Scientist: The target is a winged helix DNA-binding protein from Sulfolobaceae.

Target sequence: MRQREFLNPEQKILIALSDSQGMSVREIIERTKLGSKTVVDAVNYLVEIGLAKEEQQQEFPRKKIIRLTDKGKEISEYLKKIYDILNS

Starting minibinder: HEHERERERERERERERLLLELLEEVVNEIKQPRINDEEFLRKIMNYLWKLIVAFIKFEKHGGKGEERFRKRFRRAFEKIIKILEEAKRRKRKQ

Backbone model:
Amino acid sequence: MRQREFLNPEQKILIALSDSQGMSVREIIERTKLGSKTVVDAVNYLVEIGLAKEEQQQEFPRKKIIRLTDKGKEISEYLKKIYDILNS
Amino acid sequence: HEHERERERERERERERLLLELLEEVVNEIKQPRINDEEFLRKIMNYLWKLIVAFIKFEKHGGKGEERFRKRFRRAFEKIIKILEEAKRRKRKQ
């Protein structure tokens, strides 16, 4: 019943992105329940290290979308599995 | 450039050694008795994050060992998962 907060912001964002085809920063904030500055900083870091990438949507509304790279997808899969084990 | 190539191999071996040391630390932490489940969980996820960052740094520097390192990285996580599954099973039995 008690929730455990043992994931860092980057890990939370990676897991959230793994279940989508991309999310805006606003959507990430809503999904993770993290502060906006925390999300922006973590997303920038994930992009810098190559686990995520920013893409501009070509269609209206032309939002900036955060997606996992191939490397990010692989790492997210391992983190999800470990998280599920530890929460079970 | 022969000398430069040999220096690059030495750096690659050093990075690999550091990664193996980090993996050993993760395995040791998983096996230790814990006084606080939350502290244990946070510590494990922190070590895993360090391992991930080390993997990225190794890959960024390139080298012919990238594919070999990726395979080793995958095996390390699979081993960690098996250890955690076993530890969880034993805890539930108690």

Colleague: The structures are computed rather than measured, so every effect on binding is a prediction.

Scientist: What does R42T+E78K do to the binder in the first round?

Colleague: It is predicted to be neutral, so the starting design remains the running best. In binder helix 2, Arg42 hydrogen-bonds to the backbone of target Glu5 and lies against target Phe6, whereas the shorter threonine only grazes Phe6. In helix 3, position 78 loses a faint touch on target Tyr78. These contacts appear dispensable.

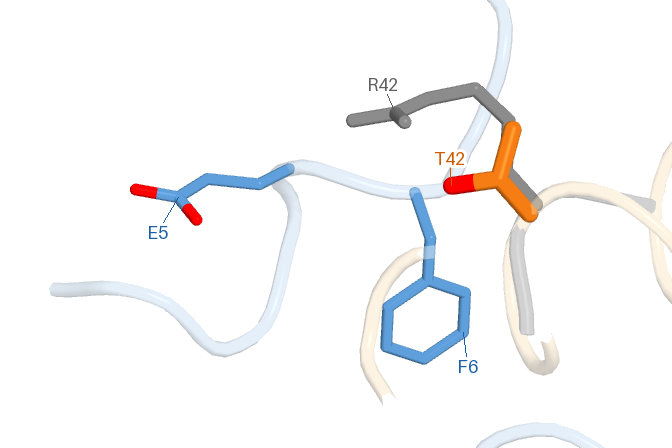
R42T beside target Glu5 and Phe6, with the old side chain gray, the new one orange and target residues blue. Throughout, dashed lines are the polar contacts of just the one model drawn; the text goes by what most predictions agree on, which may be fewer bonds.

Scientist: What about I80K+L84F, both in helix 3?

Colleague: That is predicted to weaken binding greatly and is dropped. Binder Leu84 fits against target Ile82 and Leu86, but phenylalanine only brushes target Ile85. Lys80 loses isoleucine's marginal contact with Ile82, and binder Met45 leaves target Gln11. The ring may be too bulky, though the lysine could also be responsible.

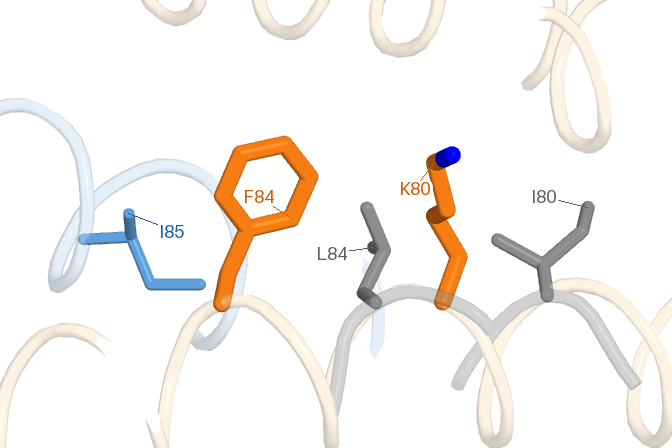
L84F and I80K near target Ile85, with the old binder laid onto the new pose.

Scientist: And L48W+L84D?

Colleague: The pair is predicted to be severely deleterious and is not kept. Both binder leucines, in helices 2 and 3, rest on target Ile82, and Leu84 also covers Leu86. The variant has no reliable docking position, so its contacts are unknown. A large ring and a charged carboxylate plausibly suit this hydrophobic patch poorly.

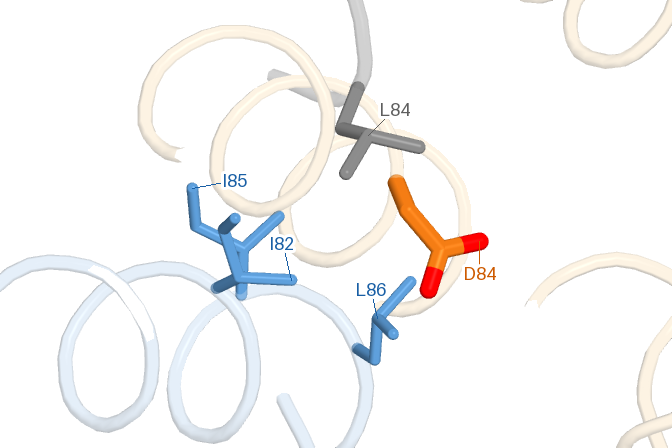
L84D near target Ile82, Ile85 and Leu86, with the variant laid onto the earlier design's pose.

Scientist: How does L48R+K88L fare?

Colleague: It is predicted to diminish binding sharply, so the running best stands. Again the binder cannot be placed with confidence. Arginine puts a charge where Leu48 meets target Ile82, while leucine cannot make binder Lys88's hydrogen bonds to the backbone of target Leu86 and Ser88. Both replacements of Leu48 may be too large, but neither comes alone.

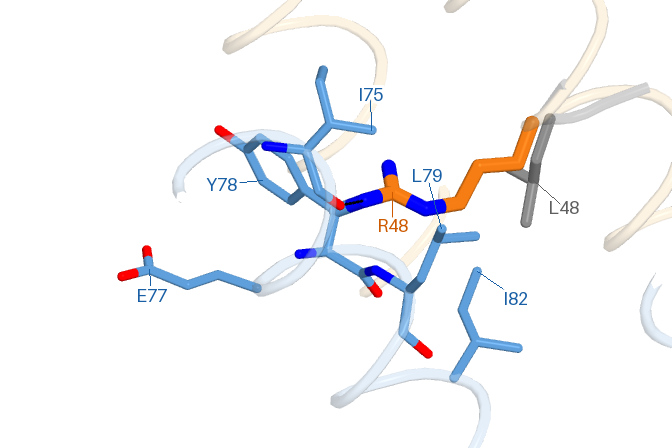
L48R with target Ile75, Glu77, Tyr78, Leu79 and Ile82.

Scientist: What happens with L41H+I81V?

Colleague: Those changes are predicted to be harmless, though they are not adopted. In helix 2, His41 keeps leucine's contacts with target Phe6 and Leu86 and adds a hydrogen bond to the Leu86 backbone. In helix 3, the smaller Val81 holds target Lys81 and Ile85 but loses Ile82. Binder Met45 now reaches Ile82, which may compensate.

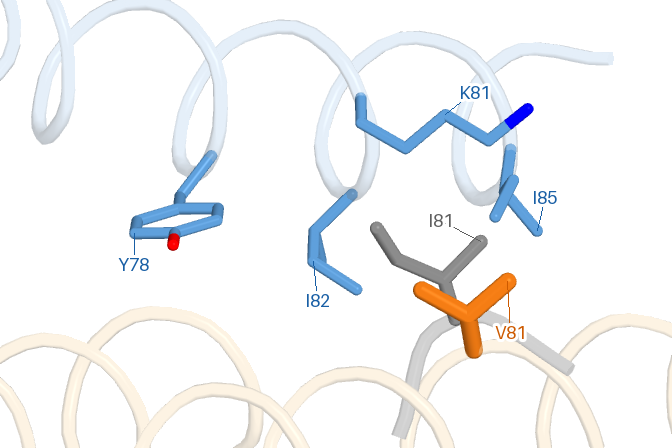
I81V among target Tyr78, Lys81, Ile82 and Ile85.

Scientist: Next is M45Q+F77Y.

Colleague: That is predicted to be very harmful and is set aside. Binder Met45, in helix 2, nestles against target Phe6, Leu7 and Gln11. Glutamine keeps Phe6 and hydrogen-bonds to Gln11 but loses Leu7. In helix 3, Tyr77 retains phenylalanine's contacts with target Tyr78 and Ile82, adding Lys81 and a hydrogen bond to the Tyr78 backbone. Burying polar groups means stripping away their water, and the new bonds may not repay that cost.

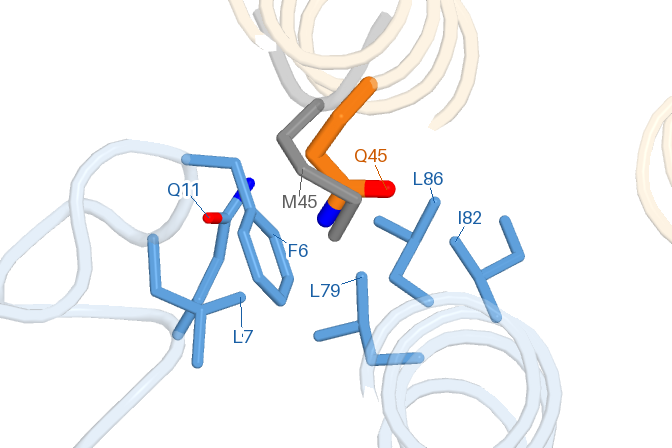
M45Q with target Phe6, Leu7, Gln11, Leu79, Ile82 and Leu86.

Scientist: What comes of L41A+I80V?

Colleague: The effect is predicted to be neutral, leaving the running best in place. Even alanine at binder position 41 touches target Phe6 and Leu86, and Val80 skims target Ile82 just as isoleucine does. Binder Met45 also gains Leu86. Position 41 seems not to need a large hydrophobic side chain.

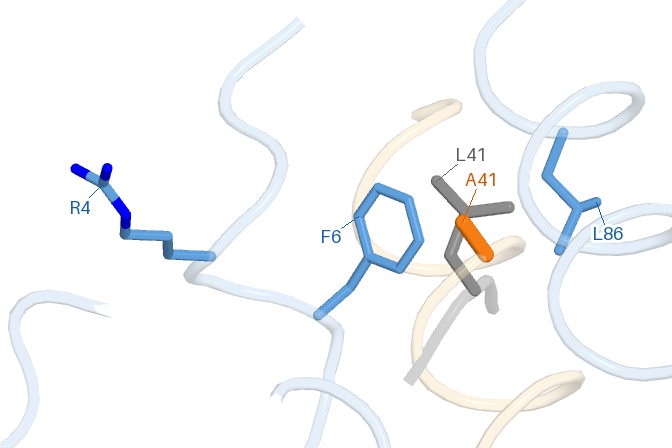
L41A near target Arg4, Phe6 and Leu86.

Scientist: And R74E+E85P, in helix 3?

Colleague: They are predicted to weaken binding and are discarded. Binder Arg74 forms a salt bridge with target Glu74 and leans on target Tyr78. Glutamate loses both and puts one negative charge beside another. Binder Pro85 still touches target Ile85, but proline lacks the backbone NH that a helix uses for hydrogen bonding. Repulsion, helix strain or both could explain the result.

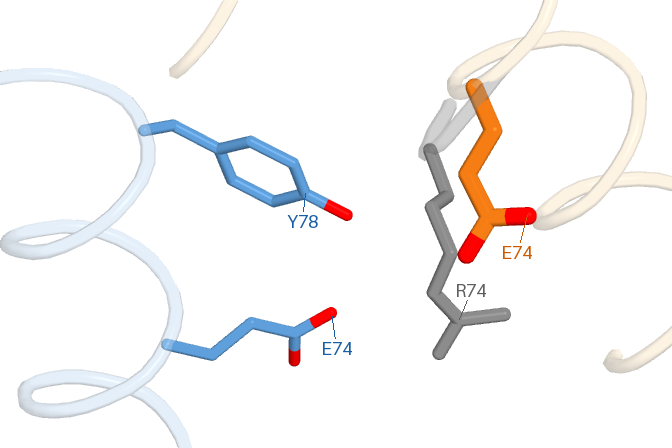
R74E facing target Glu74 and Tyr78.

Scientist: How about I52L+K88R?

Colleague: This round is predicted to diminish binding, so it is not carried forward. In helix 2, Ile52 sits on target Ile75 and Leu79, while leucine trades Leu79 for Tyr78. Binder Arg88 keeps the hydrogen bond to the backbone of target Ser88 but switches from Leu86 to Ile85. Binder Met45 also loses target Gln11, and binder Ile56 loses target Ile49. Even conservative changes can apparently disturb the fit.

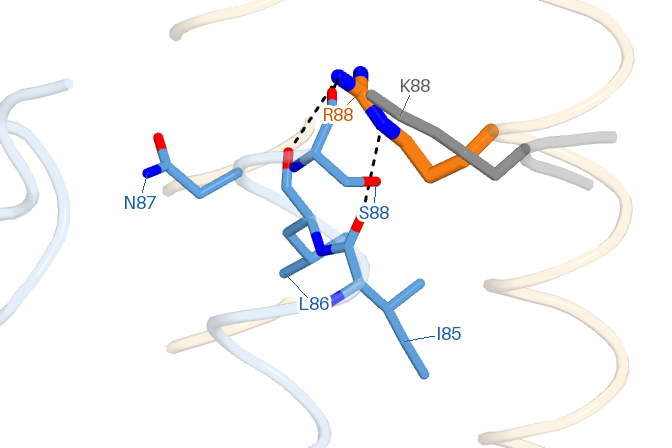
K88R beside target Ile85, Leu86, Asn87 and Ser88.

Scientist: What does R74K+R92Y do?

Colleague: It is predicted to be harmless but no improvement, so the start is still the running best. Binder Lys74 loses the salt bridge to target Glu74 and only grazes Tyr78. At the end of helix 3, Tyr92 gives up arginine's slight contact with target Ser88. The bridge looks optional, which suggests that the R74E+E85P penalty comes from repulsion or the proline.

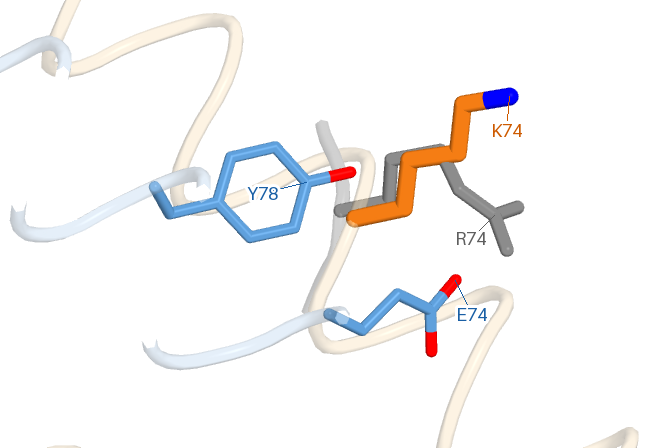
R74K near target Glu74 and Tyr78.

Scientist: What about V27I+D37E, in helices 1 and 2?

Colleague: These changes are predicted to boost binding, and the variant becomes the running best. Neither position has a stable target contact before or after, so direct contacts do not explain the gain. Elsewhere, binder Glu38 replaces Met45 against target Phe6, binder Ile56 gains target Ile75, and binder Glu66 takes over from Glu59 in the salt bridge to target Lys71. An indirect effect on the binder's helices is possible.

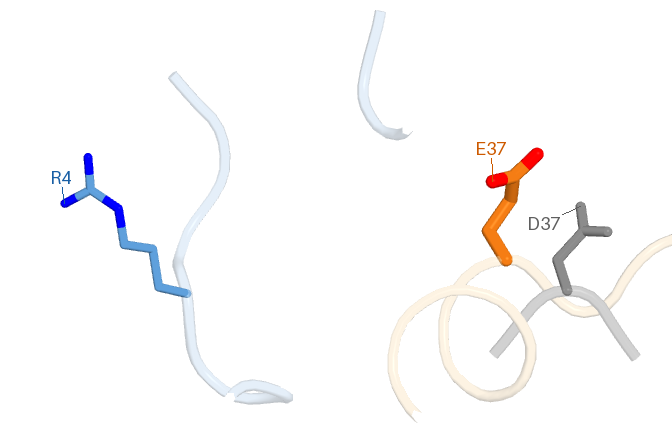
D37E with target Arg4.

Scientist: On that new background, what does I80L+I81L do?

Colleague: It is predicted to be strongly deleterious and is dropped. Binder Ile81 now lies against target Tyr78, Lys81 and Ile82, whereas leucine touches Ile82 and Ile85. Leu80 loses the faint Ile82 contact, and binder Phe40 and Ile44 come off target Leu86. Valine is tolerated at each position in earlier rounds, so the branching near the backbone that it shares with isoleucine may matter.

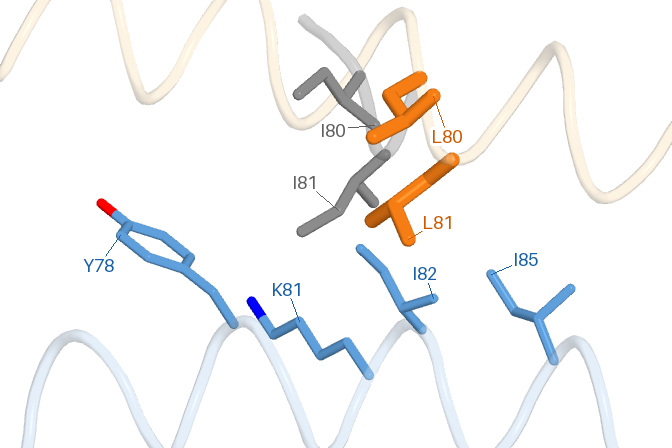
I81L and I80L with target Tyr78, Lys81, Ile82 and Ile85.

Scientist: And E38V+E66P?

Colleague: That is predicted to be harmful, so the running best holds. In helix 2, Glu38 rests on target Phe6, despite lying near the like charge of target Glu5. Valine removes that charge but hardly reaches Phe6. Pro66 loses the salt bridge to target Lys71 and may distort helix 3, where binder Phe73 leaves target Tyr78. Either change could be responsible.

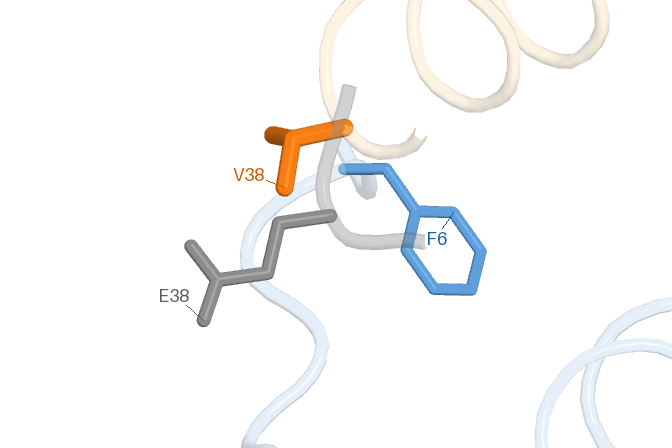
E38V beside target Phe6.

Scientist: How does E38M+K60N turn out?

Colleague: It is predicted to weaken binding and is not kept. Binder Met38 preserves the contact with target Phe6 without the charge near Glu5, and binder position 60 has no lasting contact either way. Those local contacts do not explain the loss. It may instead reflect binder Phe40 and Ile44 leaving target Leu86, and binder Ile56 leaving target Ile75.

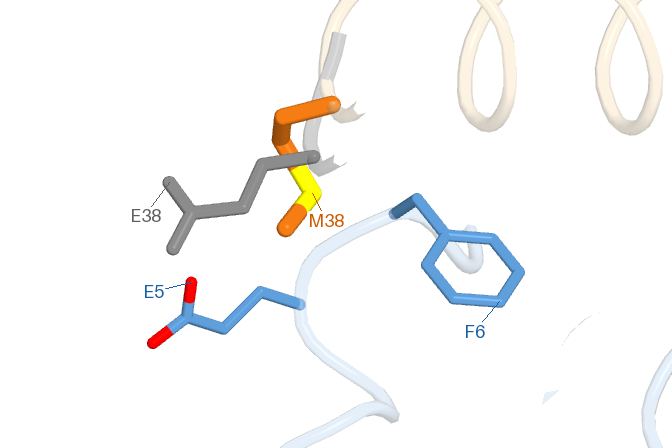
E38M near target Glu5 and Phe6.

Scientist: What is the outcome of F40L+E66Q?

Colleague: Together they are predicted to diminish binding greatly, and the running best stays. In helix 2, Phe40 covers target Leu86, which the smaller leucine fails to hold. Uncharged Gln66 loses the salt bridge to target Lys71, although binder Glu59 resumes it. Binder Ile56 and Phe73 also lose target Ile75 and Tyr78, respectively. Lost hydrophobic packing is a plausible cause, but the changes cannot be separated.

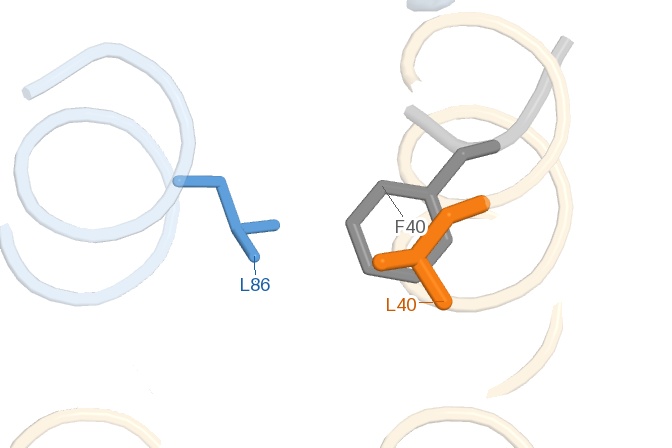
F40L beside target Leu86.

Scientist: And L41R+F69K?

Colleague: The pair is predicted to strengthen binding and becomes the running best. Binder Leu41 touches only target Leu86 in this background, while arginine lies along both Phe6 and Leu86 and hydrogen-bonds to the Leu86 backbone. In helix 3, Lys69 gives up phenylalanine's contact with target Lys71. Binder Met45 gains Phe6 and Leu86, and Glu59 replaces Glu66 opposite Lys71. Arginine's long stem and polar tip seem well suited here, but His41 makes similar contacts with no net gain, and Lys69 may contribute.

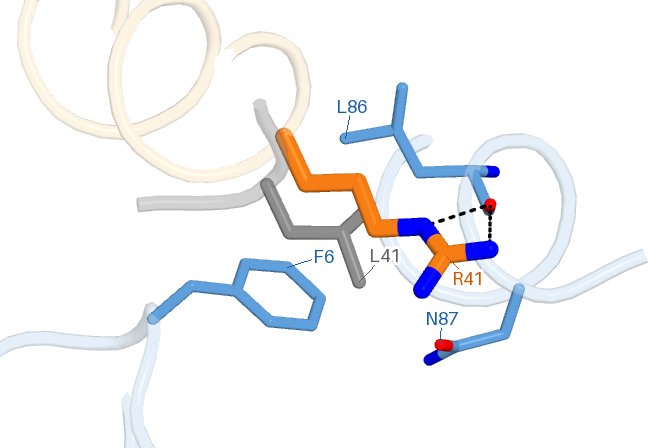
L41R with target Phe6, Leu86 and Asn87.

Scientist: Which design is best overall?

Colleague: That one, carrying V27I+D37E+L41R+F69K. It has a confidently modeled interface and is predicted to bind far better than the start.

Final sequence: HEHERERERERERERERLLLELLEEVINEIKQPRINEEEFRRKIMNYLWKLIVAFIKFEKHGGKGEERKRKRFRRAFEKIIKILEEAKRRKRKQ

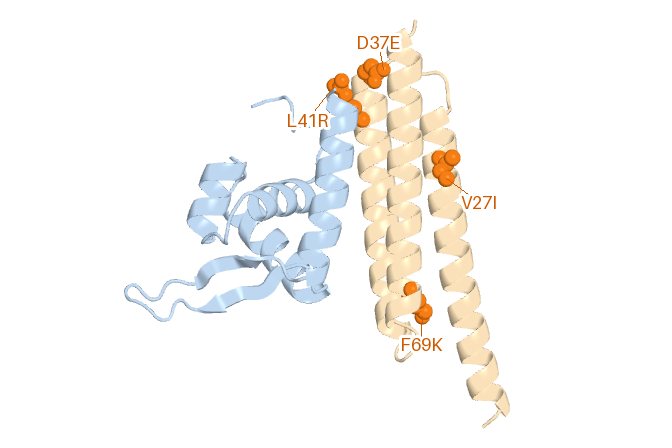
The whole final complex, with the target pale blue, the binder pale orange and side chains that differ from the start as orange spheres.

Scientist: So what does this target want from a binder?

Colleague: The predictions favor a closely fitted hydrophobic face. On helix 2, that means Met45 against target Phe6, Leu7, Gln11 and Leu86, Leu48 on Ile82, and Ile52 on Ile75 and Leu79. Binder Phe40 and Ile44 cover target Leu86. Binder Trp49 meets target Glu10, Gln11 and Leu14, and binder Ile56 meets target Ile49 and Leu51, though neither is varied. On helix 3, aromatic Phe73 and Phe77, isoleucine or valine at 81, and Leu84 cover the target's stretch from Ile75 to Ile85.

Around that face, the predictions favor binder Arg41 and Lys88 reaching the backbone at the target's C-terminus, an acidic residue opposite target Lys71, and basic residues opposite target Glu74. Binder positions 41, 42, 78 and 92 tolerate some variation. With the caution that every change comes paired, the predictions argue against extra bulk or charge at 48 and 84, polar groups at 45 and 77, leucine replacing isoleucine at 52, 80 or 81, an acid facing target Glu74, and proline in helix 3.